Nanobody variants against a phage tail chaperone

The starting design is a 120-residue nanobody whose three binding loops, CDR1 to CDR3, rest on a largely helical surface of the tail tape measure chaperone protein from Caudoviricetes. However believable they look, the structures and binding effects described here are predicted, not measured.

Target sequence: MKKQTKSFSIDLIIDGKKRKFTKKGVKVKTMRSILKYYRDMEEMTEAMARGEKVDDLAVLDSMIVLLVEIFEMPEVTFEAIENSIELEDISTILENILGTIMGVDESKEA

Starting nanobody, numbered sequentially: EVQLVESGGGLVQPGGSLTLSCAASGFTFSLSFMAWYRQAPGKKRELVAGVLGMRFTYYMDSVKGRFTISRDNAKNSVYLQMNSLRAEDTAVYYCAAKELFSRNSDKLYWGQGTLVTVSS

Backbone model:
């Protein structure tokens, strides 16, 4: 039986230098954080659909907090993410990491 | 300047299919809430489907299972695949966008609309 745990990474600017942080797998705690994020974002989407006001900061903060919780590393902080990642990129970066974790995959290892 | 341009409307028989497209410009598309609304004559405009980011979708009950909203952030485009069309789906369909992280974040931008007629 072939076992493979895919890794995922984030690039941050720490003390003016670009650093890559890599992790494999997730704990149950991390999966709970991911599922809460999905629930919260689904609720926000439904609120937007009803024409209700939704806090843009809550959307942004939810993505940043989840990245911190996924990596669980001292250097991967809320502030480091805010200072390193362009606004237009953060959603794509998070979704790629979630895709790796949640097993949305047709990646091939020949 | 925000622009939304719809296409793909037309006349179709009941049970048929259409794909609507909306090309967007003038805002950060990847973080927007994109939506399709429709308005039949004499009715209020109603939300048909919406998508926040890449995956968080909403559908009105009457279209669930028949319509699919999707987006292509590389093309700044949102789509509505409409299957199993019914006469009650006849309306002008509007693309709409809510820009996040803007001073006008409550503002909804609108396209000019595309007519879908479902008739024998």
């Amino acid at each position: 039986m072939k076992k493979q745990t895919k890794s995922f990474s984030i690039d941050l600017i720490i003390d003016g230098k670009k650093r890559k942080f890599t992790k494999k797998g997730v704990k149950v705690k991390t999966m709970r954080s991911i599922l809460k994020y999905y629930r919260d974002m689904e609720e926000m989407t439904e609120a937007m659909a009803r024409g209700e006001k939704v806090d843009d900061l809550a959307v942004l903060d939810s993505m940043i907090v989840l990245l911190v919780e996924i990596f669980e590393m001292p250097e991967v902080t809320f502030e480091a993410i805010e200072n390193s990642i362009e606004l237009e990129d953060i959603s794509t970066i998070l979704e790629n990491i979630l895709g790796t974790i949640m097993g949305v995959d047709e990646s091939k290892e020949a | 300047e925000v622009q939304l341009v719809e296409s793909g409307g037309g006349l179709v028989q009941p049970g048929g299919s259409l794909t609507l497209s909306c090309a967007a410009s003038g805002f950060t598309f990847s973080l927007s809430f994109m939506a399709w609304y429709r308005q039949a004559p004499g009715k209020k405009r109603e939300l048909v489907a919406g998508v926040l980011g890449m995956r968080f979708t909403y559908y009105m009950d009457s279209v669930k299972g028949r319509f699919t909203i999707s987006r292509d952030n590389a093309k700044n485009s949102v789509y509505l695949q409409m299957n199993s069309l019914r006469a009650e789906d006849t309306a002008v369909y509007y693309c709409a966008a809510k820009e996040l992280f803007s001073r006008n974040s409550d503002k909804l931008y609108w396209g000019q609309g595309t007519l879908v007629t479902v008739s024998s």

CDR1 reaches target Leu87 and Glu88 at one end and Met48 and Ala49 at the other. CDR2 lays Leu52 and Phe56 along the target helix carrying Met41 and Thr45, and also meets target Glu95. CDR3 sets Phe101 against target Asp56, Leu60 and Leu87. All substitutions are in the nanobody, and each variant is compared with the parent sequence, the best design so far.

What do p.Leu52Val and p.Asp106Arg do?

Prediction: The variant has lower predicted affinity. The shorter valine touches target Met44 and Thr45 but no longer Met41 or Met48, while Arg106 brings a positive charge close to target Lys53. Lost packing, repulsion or both could be responsible.

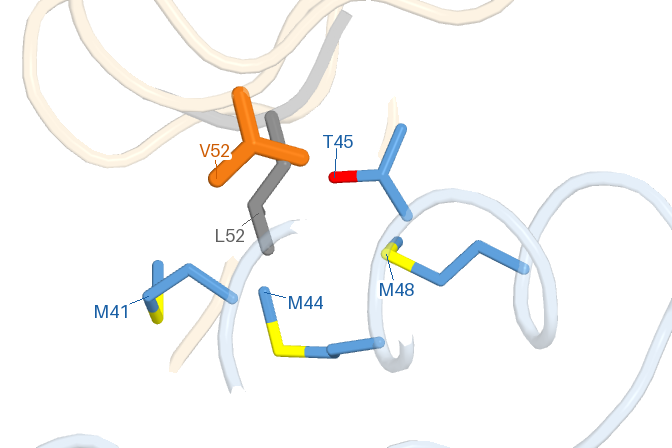
The p.Leu52Val site beside target Met41, Met44, Thr45 and Met48, with the old side chain gray, the new one orange and target residues blue. The close-ups each come from a single predicted structure, whose polar contacts are dashed; some don't hold up in repeat predictions, and the text doesn't count them.

How about p.Ser30Gln with p.Phe56Val?

Prediction: This pair comes out behind. Gln30 preserves the hydrogen bond to the backbone of target Glu88, but Val56 misses target Tyr37 and Thr45, which the ring reached. Reduced coverage of the helix is the likelier cost.

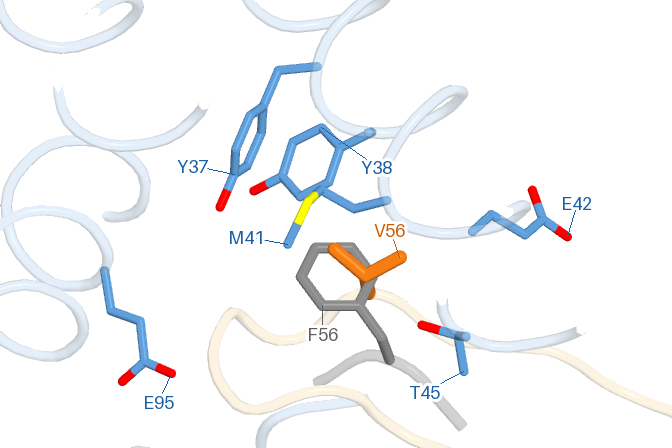
The p.Phe56Val site with target Tyr37, Tyr38, Met41 and Thr45.

What follows from p.Thr28Ile and p.Lys98Arg?

Prediction: Predicted affinity is higher, and both substitutions enter the parent sequence. Ile28 adds a nonpolar contact with target Leu87. Arg98 hydrogen-bonds to the backbone of target Glu52, which lysine only grazed. Either could supply the gain.

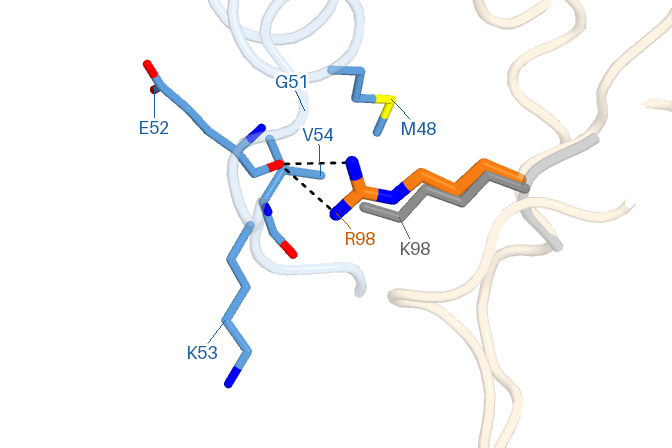
A view of p.Lys98Arg near target Met48, Glu52 and Lys53.

How do p.Phe56Thr and p.Phe101Tyr fare?

Prediction: They come out far behind. Thr56 gives up target Tyr37, Tyr38 and Thr45. Tyr101 gains a hydrogen bond to the backbone of target Leu60 but leaves Leu87, so the new polar contact apparently cannot repay the lost packing.

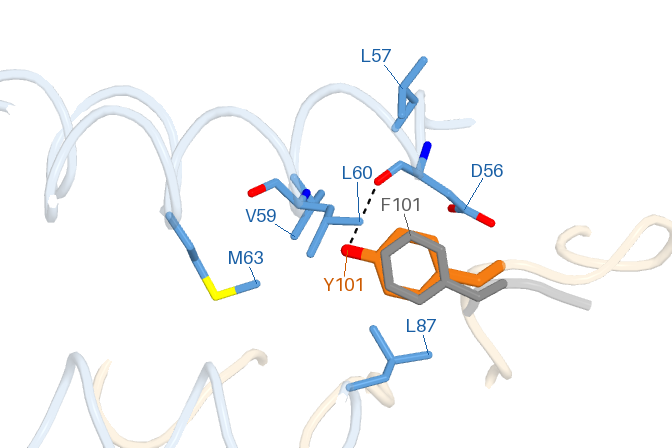
The p.Phe101Tyr site among target Asp56, Leu60 and Leu87.

What about p.Phe33Ile, p.Met54Thr and p.Tyr58Leu together?

Prediction: The trio lowers predicted affinity. Ile33 loses target Thr45, and Leu58 shifts from target Ala49 to Thr45 and Glu46. Thr54 hydrogen-bonds to target Glu95, but the nanobody's Arg55 loses its salt bridge there. No single substitution can be blamed.

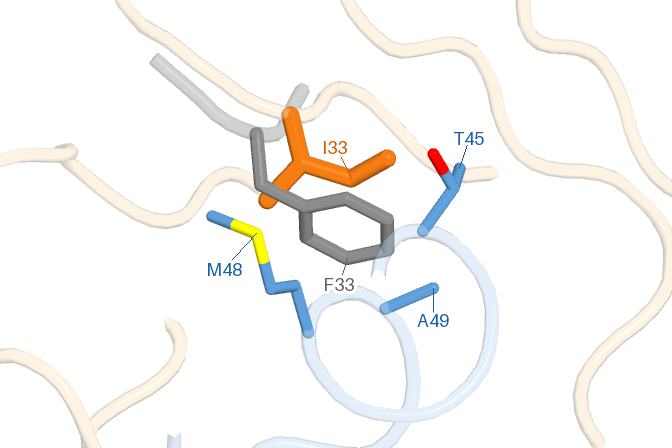
A view of p.Phe33Ile against target Thr45, Met48 and Ala49.

Where do p.Ser30Gln, p.Phe101Asn and p.Ser105Lys leave the design?

Prediction: It falls behind the parent sequence. Small, polar Asn101 abandons target Leu60 and Leu87, a plausible cause. Gln30 also loses the hydrogen bond to target Glu88, while Lys105 trades a hydrogen bond with target Asp56 for a salt bridge with Asp55.

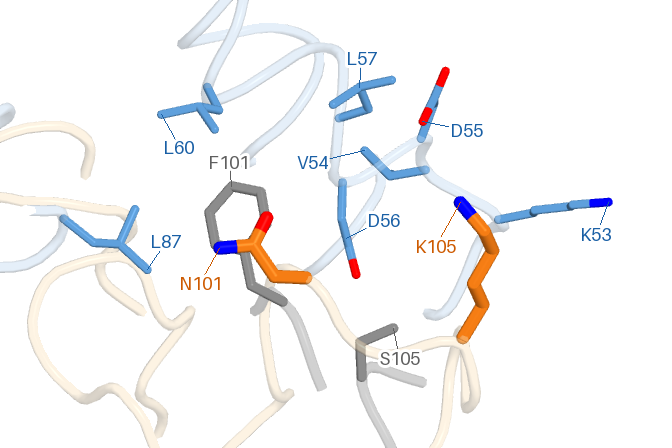
The p.Phe101Asn and p.Ser105Lys sites with target Asp55, Asp56, Leu60 and Leu87.

What if p.Phe56His accompanies p.Phe101Tyr?

Prediction: Predicted affinity is much lower. His56 loses target Tyr37 and Thr45, and the salt bridge from Arg55 to target Glu95 disappears. Tyr101 keeps phenylalanine's contacts this time, which casts suspicion on position 56, although tyrosine is never tested alone.

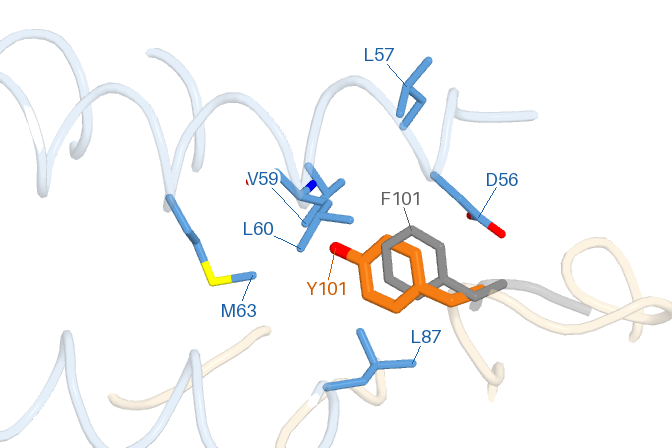
A view of p.Phe101Tyr with target Asp56, Val59, Leu60 and Leu87.

What is the effect of p.Met54Pro and p.Arg103Glu?

Prediction: The variant is about level with the parent sequence, which stays. Proline touches target Glu95 as methionine does, and position 103 has no lasting target contact with either charge, so little seems to be at stake.

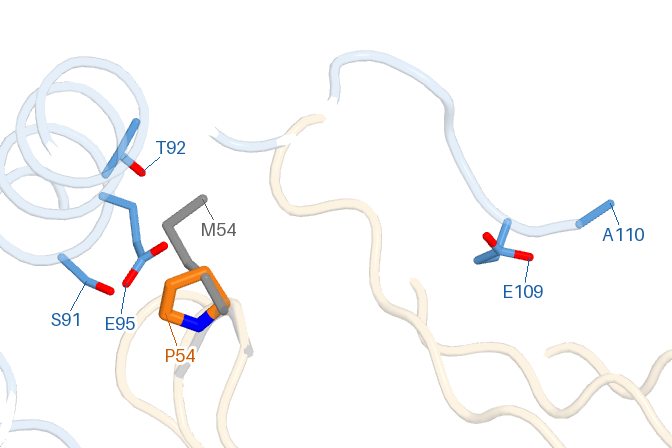
The p.Met54Pro site near target Ser91, Thr92 and Glu95.

How do p.Ser30Gln, p.Phe33Trp and p.Asp106Tyr compare?

Prediction: Predicted affinity hardly moves, and none is kept. Trp33 covers target Thr45, Met48 and Ala49 just as phenylalanine does. Gln30 drops the hydrogen bond to target Glu88 and Tyr106 the salt bridge to target Lys53, with no evident net cost.

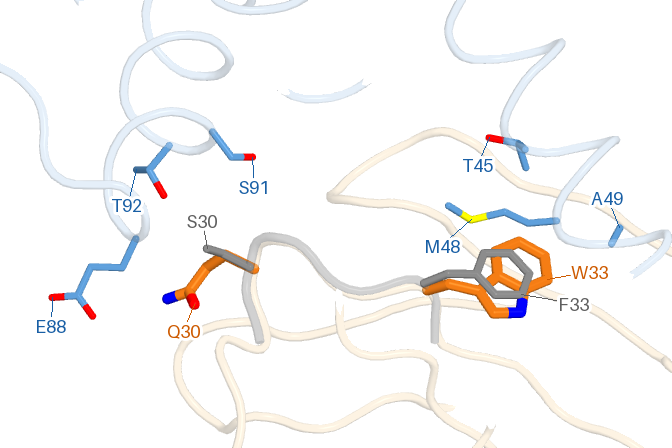
The p.Phe33Trp and p.Ser30Gln sites with target Met48, Ala49 and Glu88.

What comes of p.Met54His and p.Arg55Lys?

Prediction: The result is roughly a tie, leaving the parent sequence unchanged. His54 adds contact with target Ser91 and a hydrogen bond to Thr92, while Lys55 moves the salt bridge from target Glu95 to Glu106. The contacts do not explain why these additions bring no gain.

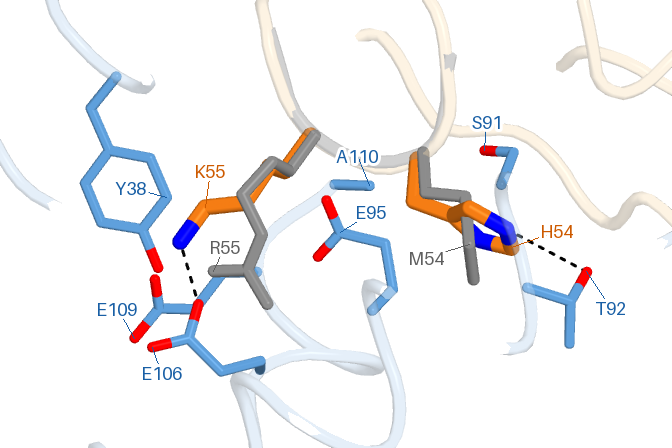
A view of p.Met54His and p.Arg55Lys with target Thr92, Glu95 and Glu106.

What happens with p.Gly53Leu and p.Tyr58His?

Prediction: This variant comes out ahead and becomes the parent sequence. Leu53 reaches target Met41 from a position that had no side chain. His58 keeps the contact with target Ala49 and adds a hydrogen bond to Glu46. Both the nonpolar and the polar addition may contribute.

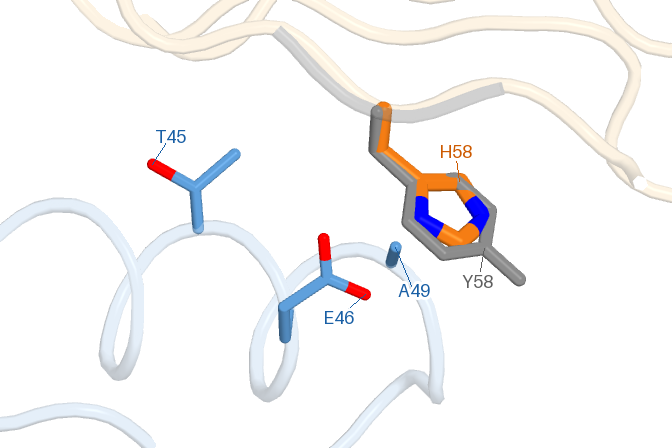
The p.Tyr58His site beside target Thr45, Glu46 and Ala49.

How does the design respond to p.Ser30Thr, p.Phe33Leu and p.Thr57Ala?

Prediction: Its predicted affinity is far lower. Thr30 retains serine's hydrogen bonds, but Leu33 loses target Ala49, and the bond from His58 to target Glu46 disappears. Position 57 only skims the target before and after, so any effect there may come through loop shape.

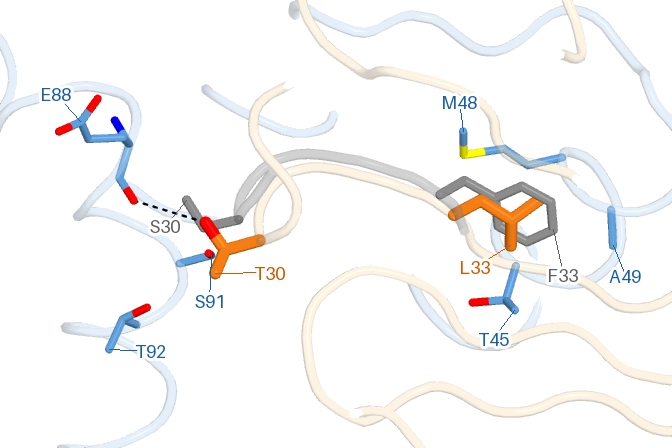
The p.Ser30Thr and p.Phe33Leu sites with target Met48, Ala49, Glu88 and Ser91.

What do p.Ile28Thr, p.Met54Trp and p.Phe101Leu do together?

Prediction: They give higher predicted affinity, and all three are carried forward. Where methionine met only target Glu95, the broad tryptophan ring also reaches Leu94, Leu98 and Glu106. Thr28 and Leu101 both let go of target Leu87, though Leu101 still holds target Asp56 and Leu60. Trp54 is the likeliest contributor, but this variant does not isolate it.

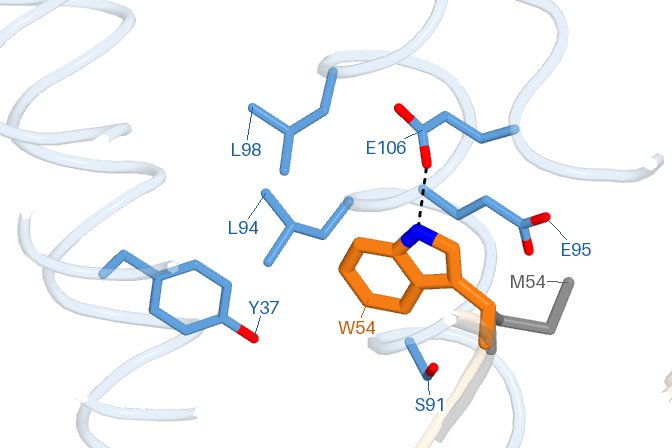
A view of p.Met54Trp with target Leu94, Glu95, Leu98 and Glu106.

What about p.Leu52Asn with p.Ser105His?

Prediction: The pair comes out far behind. The complex cannot be modelled reliably, so the new contacts are unknown. In the parent sequence, Leu52 lies against target Met44, Thr45 and Met48, a mostly nonpolar patch that probably suits asparagine poorly. Replacing Ser105 may also cost its hydrogen bond to target Asp56.

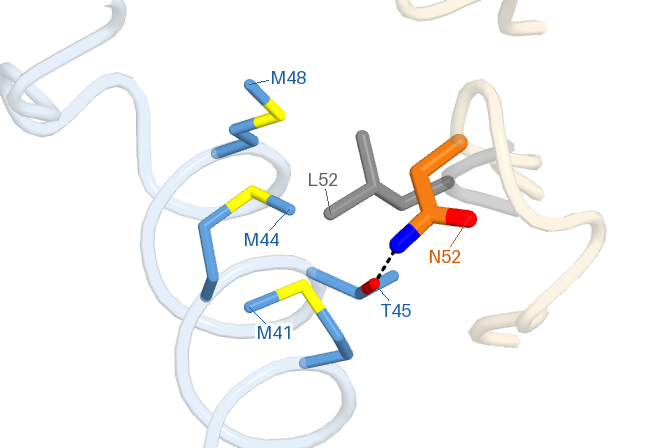
The p.Leu52Asn site with target Met41, Met44, Thr45 and Met48.

How do p.Trp54Pro, p.His58Lys and p.Leu101Phe fare?

Prediction: Predicted affinity is sharply lower. Pro54 touches only target Glu95, and Lys58 loses the hydrogen bond to target Glu46. Phe101 regains target Leu87, apparently too little to compensate. Proline was tolerated in place of methionine, but tryptophan has more packing to lose.

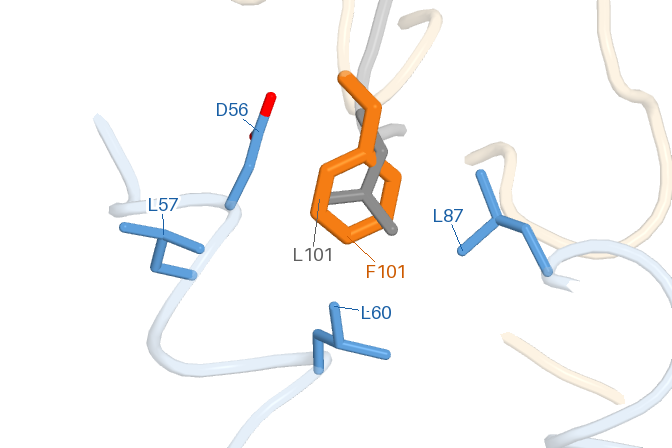
A view of p.Leu101Phe among target Asp56, Leu60 and Leu87.

What results from p.Leu52Val and p.Trp54Met?

Prediction: This variant lands far behind the parent sequence. Val52 loses target Met48, and Met54 loses target Leu94, Leu98 and Glu106. Arg55 recovers its salt bridge to target Glu95, but that seems a poor exchange for the hydrophobic contact.

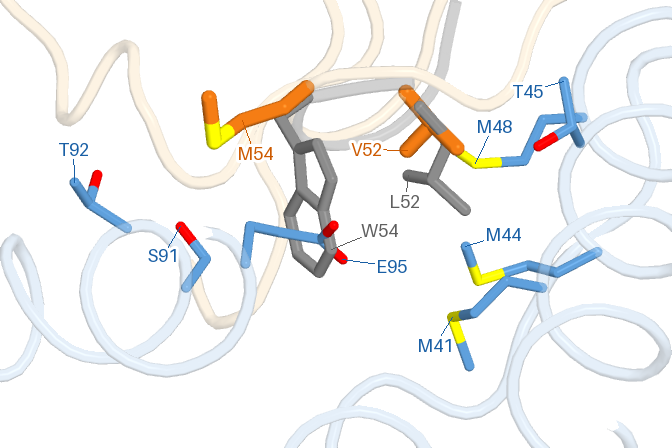
The p.Trp54Met and p.Leu52Val sites with target Met44, Met48 and Glu95.

And what of p.Ser30Thr with p.Ser105Asp?

Prediction: Predicted affinity is essentially unchanged, and neither is adopted. Thr30 bonds to target Glu88 and Ser91 as serine does. Asp105 loses the hydrogen bond to target Asp56, suggesting that this bond matters little.

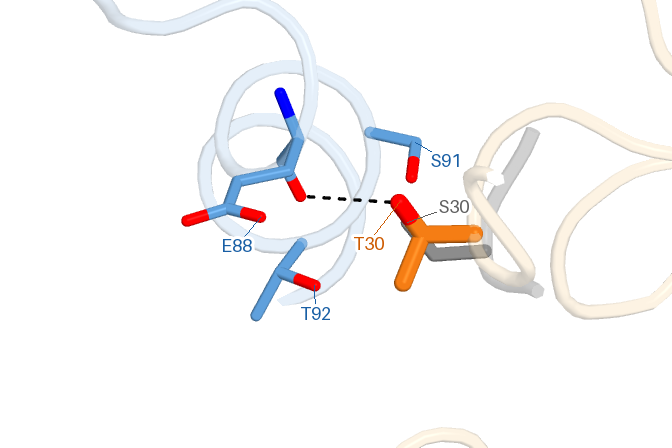
A view of p.Ser30Thr beside target Glu88, Ser91 and Thr92.

The best design overall carries p.Gly53Leu, p.Met54Trp, p.Tyr58His, p.Lys98Arg and p.Phe101Leu, with position 28 back at threonine. It comes out far ahead of the start in the prediction, and its interface is modelled with confidence.

Final sequence: EVQLVESGGGLVQPGGSLTLSCAASGFTFSLSFMAWYRQAPGKKRELVAGVLLWRFTHYMDSVKGRFTISRDNAKNSVYLQMNSLRAEDTAVYYCAARELLSRNSDKLYWGQGTLVTVSS

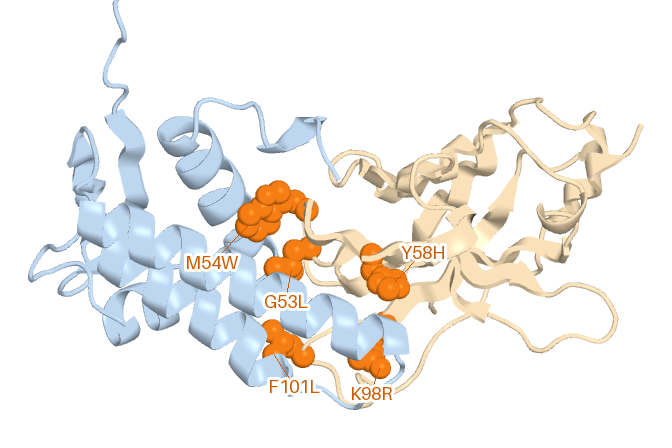
The whole final complex, with the target pale blue, the nanobody pale orange and side chains that differ from the start as orange spheres.

Against this target, the predictions favor broad hydrophobic coverage by CDR2, though each position's role is inferred from substitutions made in groups. That means leucine at 52 against target Met44 and Met48, tryptophan at 54 against target Leu94 and Leu98, and phenylalanine at 56 against target Tyr37, Tyr38 and Met41. Leucine at 53 adds nonpolar contact, with target Val59 in the final design. In the other loops, position 33 suits phenylalanine or tryptophan over target Met48 and Ala49, and position 101 suits leucine or phenylalanine against target Leu60.

Around this core, the favored polar contacts are hydrogen bonds from His58 to target Glu46 and from Arg98 to the backbone of target Glu52, while nanobody positions 30, 103 and 105 appear more forgiving. The predictions argue against smaller or more polar side chains at 52 and 56, aliphatic ones at 33, polar ones at 101, giving up Trp54, and placing a positive charge next to target Lys53.